# Minibinder variants against the Peptidase M15A C-terminal domain-containing protein

The target is the Peptidase M15A C-terminal domain-containing protein.

Target sequence: MKYFTINELTKSSTAEAKGIDNTPAPEVERNLTALVDNVLDPLREIYGKPITVNSGYRCPELNRAVGGVSNSHHVKGYAADITAGSPEENERLFNIIRHNFKFTQNLDEKGFRWVHVSYIPSDLRCESLHLK

Starting binder sequence: DSNFGGIDVENEIRYFLNNKKKFEKEDPALGKKAIELAKVAAELEELKRQLAEAKKAGDKKGIKKVAKELIKVFERIARILRELKKLYEEYLKQ

A model of the two together, with the target as the first chain:
Amino acid sequence: MKYFTINELTKSSTAEAKGIDNTPAPEVERNLTALVDNVLDPLREIYGKPITVNSGYRCPELNRAVGGVSNSHHVKGYAADITAGSPEENERLFNIIRHNFKFTQNLDEKGFRWVHVSYIPSDLRCESLHLK
Amino acid sequence: DSNFGGIDVENEIRYFLNNKKKFEKEDPALGKKAIELAKVAAELEELKRQLAEAKKAGDKKGIKKVAKELIKVFERIARILRELKKLYEEYLKQ
Repeated sequence: MKYFTINELTKSSTAEAKGIDNTPAPEVERNLTALVDNVLDPLREIYGKPITVNSGYRCPELNRAVGGVSNSHHVKGYAADITAGSPEENERLFNIIRHNFKFTQNLDEKGFRWVHVSYIPSDLRCESLHLK
Repeated sequence: DSNFGGIDVENEIRYFLNNKKKFEKEDPALGKKAIELAKVAAELEELKRQLAEAKKAGDKKGIKKVAKELIKVFERIARILRELKKLYEEYLKQ
């Protein structure tokens, strides 16, 4: 892991405000490491500028608190919501992911307000979608 | 959004803070509310820092006090984000 850390992929202001323990189990840490090694670090290298993680792992309690669906890829540490600061730059991230990597999901959220990316090694469907 | 980060306060705060300057130019009411969000988000970050310090020091009373303040600031942010959502929907109709 070169550009991202497990800590930054597990931080949550919602968890802190609500007293929710969002510490990843070892299995979740392995899933987050795979996401970083196969997508986020290579993406950062190609993009060449800072990328912010808005949300990564969400334990089940945290996921419920933010209104996430019960089968969210965030619940197992497969996913991160990321931003490069603007819709224009987030579209660049989305396109780099689509053209360069194997992944599970690559989602344009709300007109590129952020990008949701997930990596499940057993299910690399490479699905790129524009949501909303 | 079914299994992809749905409505997440962290995502919404980041979006409005990163773009508040653009909104000031294009829609002053939206921009003003985004600036209000930025001020309260700064309070949140300071309280997170204080909580980390209290935890590191083992200060159980300090942890409890800061946690109560965190809840209140987070609720203020949620209210501001709901107002921002309404203003933003009107902005998009322009």

However plausible they seem, all structures and binding effects here are computed, not measured.

## Y15Q

Y15Q puts glutamine in place of a tyrosine on the binder's first helix that packs against target P87 and R113. The variant is predicted to be a far weaker binder than the starting design, which remains the running best. No reliable pose emerges, suggesting that a flexible amide cannot supply the packing surface of an aromatic ring.

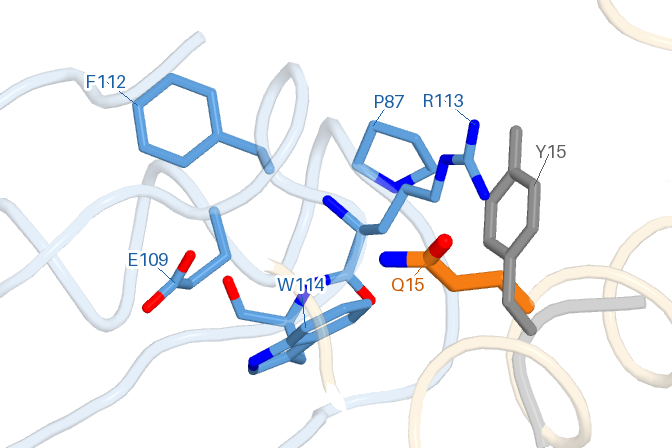
Y15Q laid onto the earlier pose, with the old side chain gray, the new one orange, and target residues, including P87, R113 and W114, blue. Here and below, any dashes link polar atoms that lie close in one sampled model; only those that persist from model to model count as bonds in the text.

## D8V

Binder D8, replaced here by valine, lies in a loop, where it hydrogen-bonds to target S55, forms a salt bridge with R58 and sits near the like-charged D81. Regarding the target, the variant is modelled as a much worse binder than the running best. Its placement is uncertain. The loop may need a small polar residue, although this replacement cannot show that any particular contact is essential.

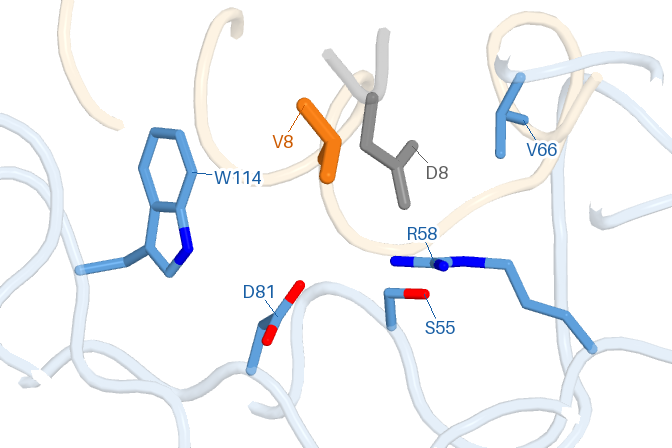
D8V laid onto the earlier pose, near target S55, R58 and D81.

## D1N

D1N neutralizes the side chain of the binder's first residue, which lies close to the similarly negative target E109. Set against each other, the variant and the running best are expected to bind about equally, and D1 stays. The asparagine only grazes target V69 and S72, while binder D8 loses its hydrogen bond to target S55. Any repulsion relieved is probably minor or offset.

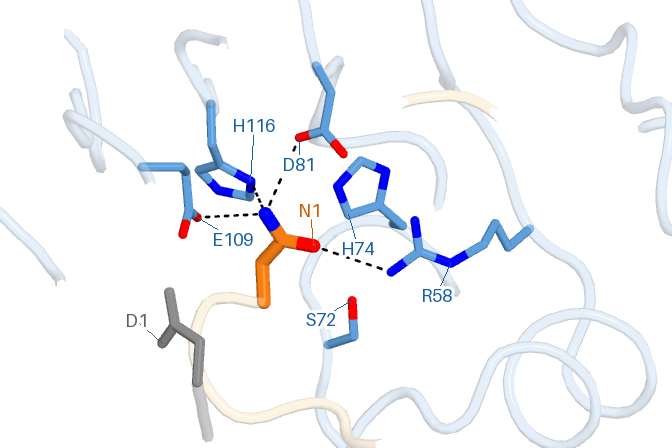
D1N, with the old binder laid onto the new pose, among target residues including S72, D81 and E109.

## F4K/N11V

This variant pairs two replacements. Binder F4, in the loop, rests against target L107 and L131, while binder N11, on the first helix, hydrogen-bonds to target N54 and D81 and packs against both and W114. Predicted binding after F4K/N11V deteriorates sharply, and neither replacement is kept. The model cannot place the binder reliably. A charge on a hydrophobic patch or the loss of hydrogen bonds could be responsible, but the two effects are not separated here.

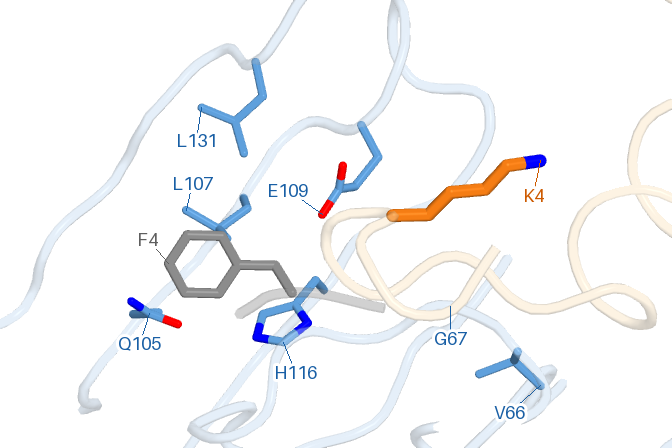
F4K laid onto the earlier pose, with target residues including L107, E109 and L131.

## L70M

L70M introduces methionine on the binder's third helix, where leucine scarcely reaches target E16 and A17. Toward the target, the variant is predicted to be much the stronger binder, and it becomes the running best.

M70 packs against target A17, and the pose shifts. Binder D8 now rests on target W114 and gives up its bonds to S55 and R58, while binder F4 leaves target L131. The longer, unbranched side chain plausibly reaches the target helix more easily, though the gain may belong to the new pose as a whole.

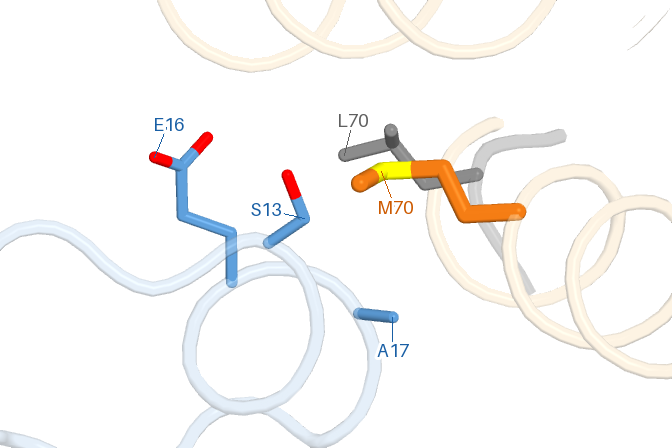
L70M beside target S13, E16 and A17.

## Y15E

Y15E exchanges the binder tyrosine lying against target P87 and R113 for glutamate. The variant is computed to be a far worse binder than the running best and is set aside. It has no dependable pose. Although glutamate could in principle pair with the arginine, that possibility apparently does not compensate for losing the ring.

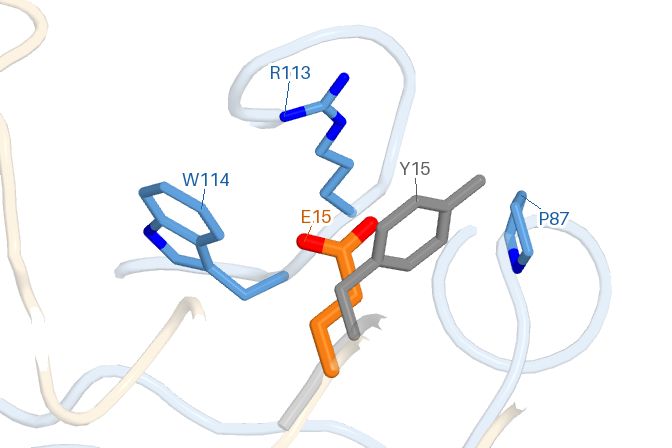
Y15E with target P87, R113 and W114.

## A67I

Binder A67, on the third helix, makes only glancing contact with target A17 and here becomes isoleucine. Compared with the running best, the variant is expected to bind much more weakly, so alanine stays. Isoleucine still only brushes A17, and the pose shifts. A side chain that branches next to the backbone may disturb the fit without adding useful packing.

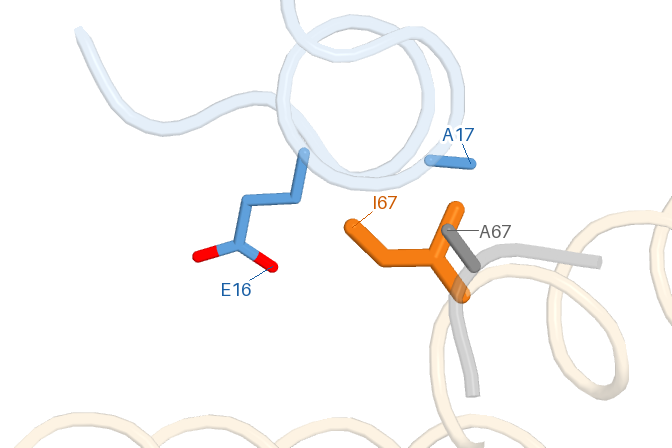
A67I opposite target E16 and A17.

## E12F

E12F places phenylalanine on the binder's first helix, where glutamate forms salt bridges with target K110 and R113. Modelled binding falls steeply, and the running best stands. No convincing pose is found. The likely cause is that a neutral ring cannot balance these two positive charges as a carboxylate does.

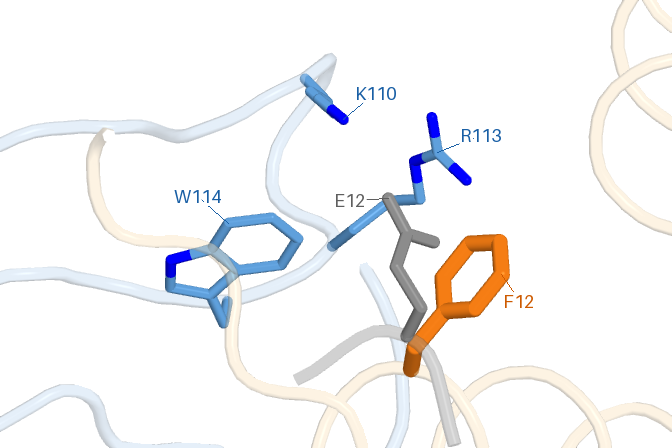
E12F laid onto the earlier pose, near target K110, R113 and W114.

## R14E

R14E reverses the charge of a first-helix binder residue that packs against target T52, N54 and T83 and hydrogen-bonds to N54. Built from the running best, the variant is predicted to be the weaker binder and is dropped. E14 retains only the packing on N54, while binder E10 gains a hydrogen bond to target S12. Lost contacts need not be the cause, since a negative charge may itself be unwelcome on a surface that includes target D81.

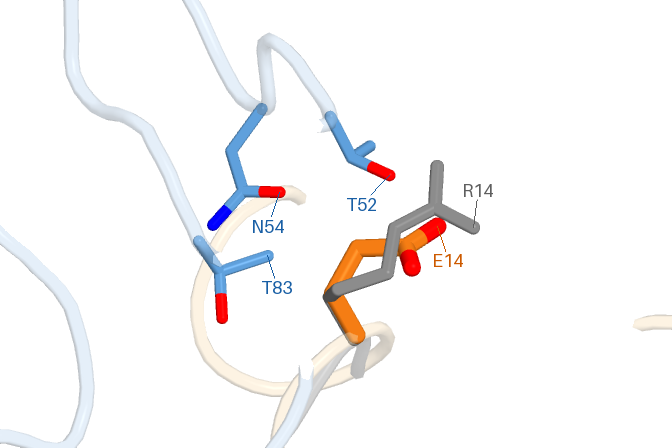
R14E against target T52, N54 and T83.

## F16W

F16W enlarges a ring on the binder's first helix that lies just within reach of target R113. The variant is modelled as about as good a binder as the running best, which keeps F16. Tryptophan makes the same marginal contact, so its extra surface probably goes unused.

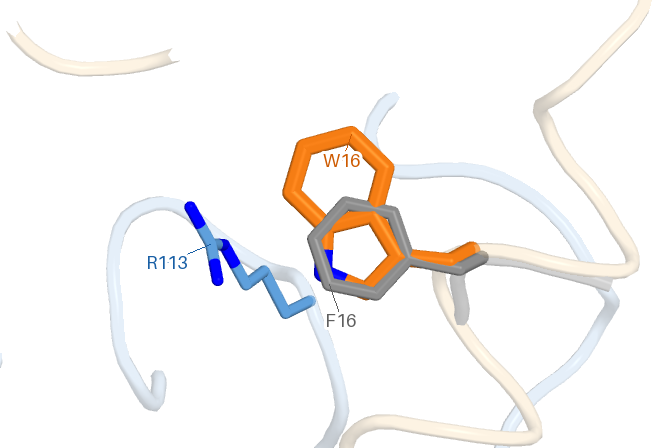
F16W next to target R113.

## A67R

A67R puts arginine at the third-helix binder position where alanine just brushes target A17. Against the running best, the variant is predicted to bind far more tightly, and it takes over, carrying L70M/A67R.

R67 hydrogen-bonds to the backbone of target E16 and packs against A17. Unlike isoleucine, arginine is slender near its own backbone and ends in hydrogen-bond donors. That shape plausibly lets it lie along the target helix and reach an exposed carbonyl.

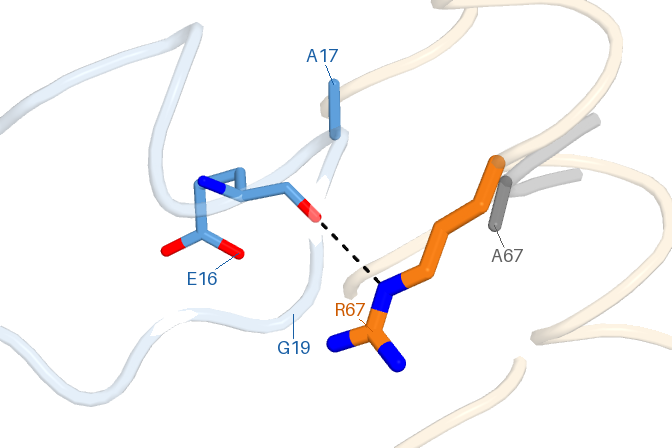
A67R with target E16, A17 and G19.

## R67M

R67M substitutes methionine for the binder arginine that bonds to the backbone of target E16 and rests on A17. Computed binding deteriorates, so R67 is retained. Methionine only skims target E16, A17, K18 and G19. Because it too is long and unbranched but cannot donate a side-chain hydrogen bond, the comparison suggests that arginine's polar tip contributes.

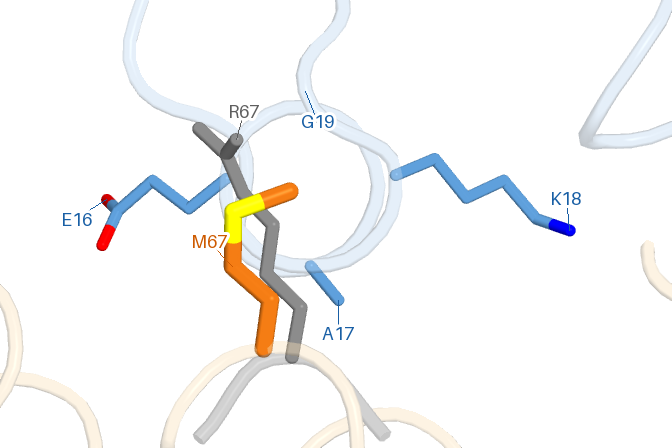
R67M alongside target E16, A17, K18 and G19.

## N11I

N11I removes the binder amide that hydrogen-bonds to target N54 and D81 and fits against them and W114. Toward the target, the variant is expected to be by far the weaker binder, and the running best is unchanged. No trustworthy pose results. Isoleucine presumably leaves the polar partners unsatisfied, which suggests that N11V alone could have accounted for the F4K/N11V result, without showing that F4K is harmless.

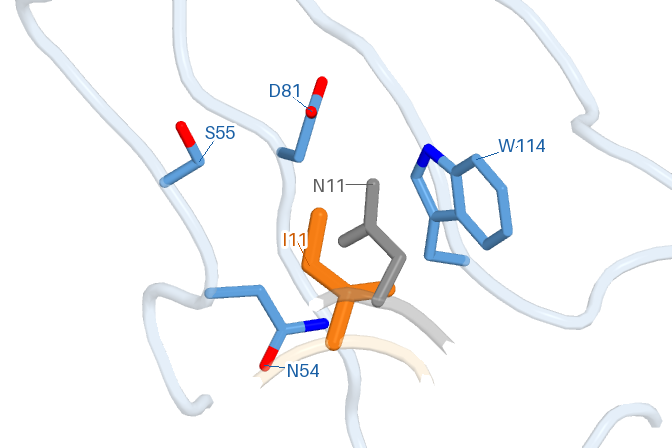
N11I among target N54, S55, D81 and W114.

## F74L

F74L shrinks a third-helix binder residue that packs against target S13, T14 and A17. The variant is predicted to be roughly as good a binder as the running best and is not adopted.

Leucine touches the same residues only lightly. Elsewhere, binder S2 gains a backbone hydrogen bond to target K18, binder E10 bonds to the backbone of target S13, and binder D8 approaches the like-charged target D81. Binder I7 loses its contacts with target V66 and G68. These gains and losses may cancel.

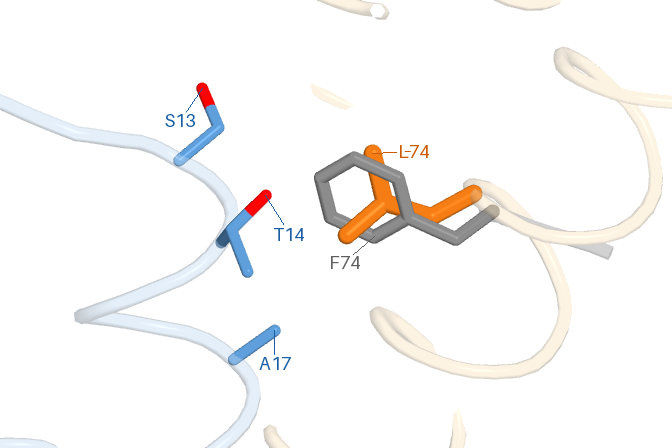
F74L facing target S13, T14 and A17.

## Y15D

Y15D sets a short acidic side chain where the binder's tyrosine covers target P87 and R113. Relative to the running best, the variant is modelled to bind far more weakly and is discarded.

D15 packs against R113 and forms a salt bridge with it, but no longer packs on P87. The pose shifts, bringing binder E10 to the backbone of target S13 and binder F16 onto R113, while binder I7 loses target V66 and binder D8 loses a salt bridge to target K110. Charge pairing seems a poor substitute for the ring, even when the pair forms.

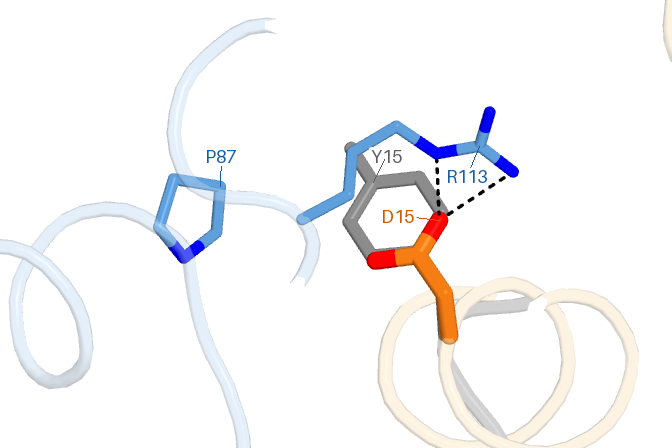
Y15D beside target P87 and R113.

## Y15I

Y15I offers target P87 and R113 a branched aliphatic side chain in place of the binder tyrosine that packs on them. Predicted binding deteriorates greatly, leaving the running best as it is. The binder cannot be positioned with confidence. Hydrophobicity alone appears insufficient, which points to the flat shape and reach of an aromatic ring.

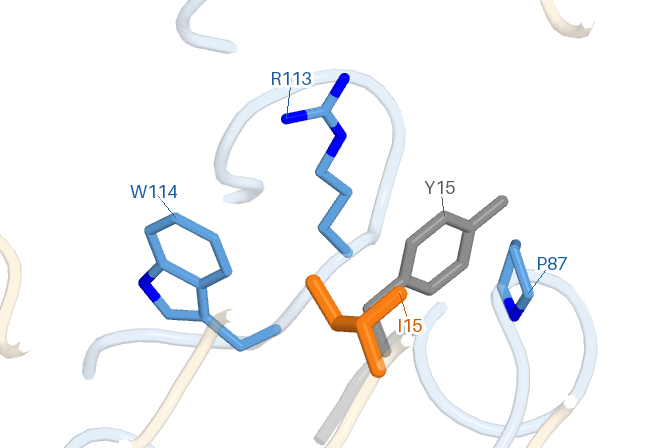
Y15I near target P87, R113 and W114.

## R14M

R14M gives the binder methionine where arginine lies across target T52, N54 and T83 and hydrogen-bonds to N54. The variant is computed to be neither stronger nor weaker than the running best, and R14 stays. M14 packs only against N54, just as glutamate does. The difference between those two variants therefore suggests that arginine's additional contacts are dispensable and that negative charge is the liability.

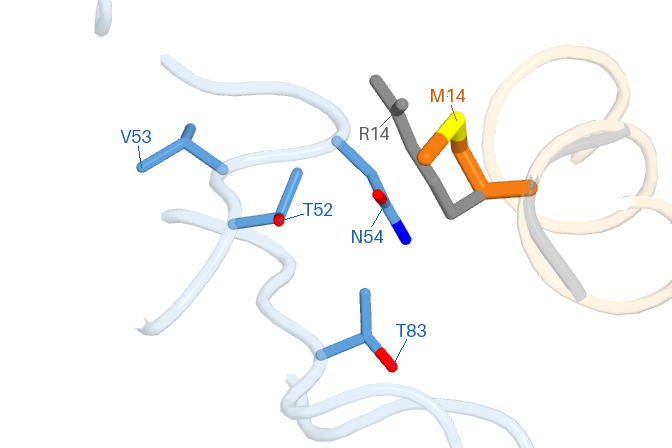
R14M with target T52, V53, N54 and T83.

## Y15F/K85D

Y15F removes the hydroxyl from the binder ring that rests on target P87 and R113, and K85D reverses the charge of a third-helix binder residue with no consistent target contact. The variant is predicted to be a better binder than the running best, and both replacements are carried forward.

F15 preserves the packing, and binder D85 forms a salt bridge with target R113. Binder E10 gains a hydrogen bond to the backbone of target S13, and binder E12 packs against target W114. Binder D8 nears target D81, and binder I7 loses target V66 and G68. Keeping the ring while supplying a negative charge from another helix is a plausible explanation, but neither replacement is tested alone, so neither can take the credit.

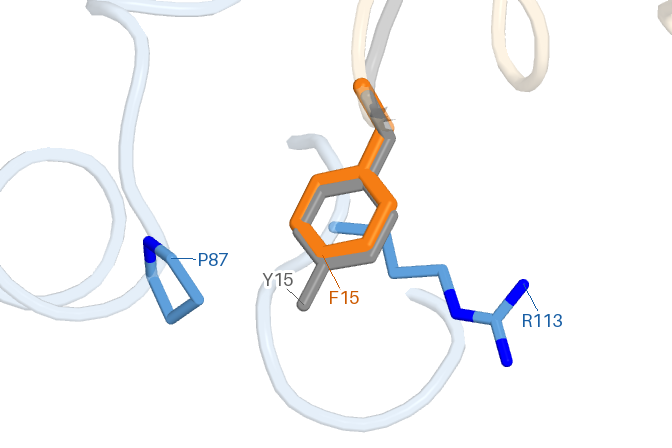
Y15F against target P87 and R113.

## N18H

N18H introduces histidine on the binder's first helix, where asparagine packs against target G85. The variant and the running best are expected to bind about the same, so N18 remains. Histidine makes the same contact, suggesting that this target loop accepts either polar side chain.

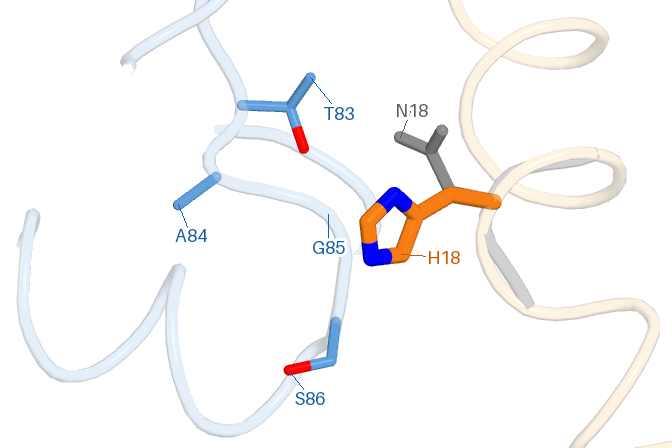
N18H beside target T83, A84, G85 and S86.

## The Y15F/A67R/L70M/K85D design

The best design overall carries Y15F/A67R/L70M/K85D. It is predicted to bind far better than the starting design, and its interface is modelled with confidence.

Final binder sequence: DSNFGGIDVENEIRFFLNNKKKFEKEDPALGKKAIELAKVAAELEELKRQLAEAKKAGDKKGIKKVRKEMIKVFERIARILRELDKLYEEYLKQ

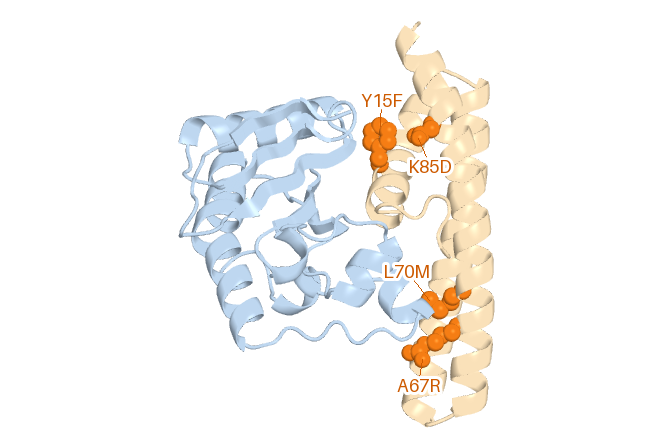
The whole final complex, with the target pale blue, the binder pale orange, and side chains that differ from the start as orange spheres.

On the binder's first helix, the predictions favor three kinds of side chain: a hydrogen-bonding asparagine at position 11 for target N54 and D81, an acid at 12 for target K110 and R113, and an aromatic ring at 15 for target P87 and R113. In the preceding loop, they strongly prefer aspartate to valine at position 8.

On the third helix, they favor long, flexible side chains that reach target E16 and A17, with methionine at 70 for packing and arginine at 67 for packing and a hydrogen bond to the backbone. Aspartate at binder position 85, paired with target R113, is favored in combination with F15.

Binder positions 1, 16, 18 and 74 tolerate the replacements tried, and position 14 accepts methionine. The predictions argue against a non-aromatic residue at 15, hydrophobic replacements at 8, 11 or 12, a negative charge at 14, and a β-branched side chain such as isoleucine at 67.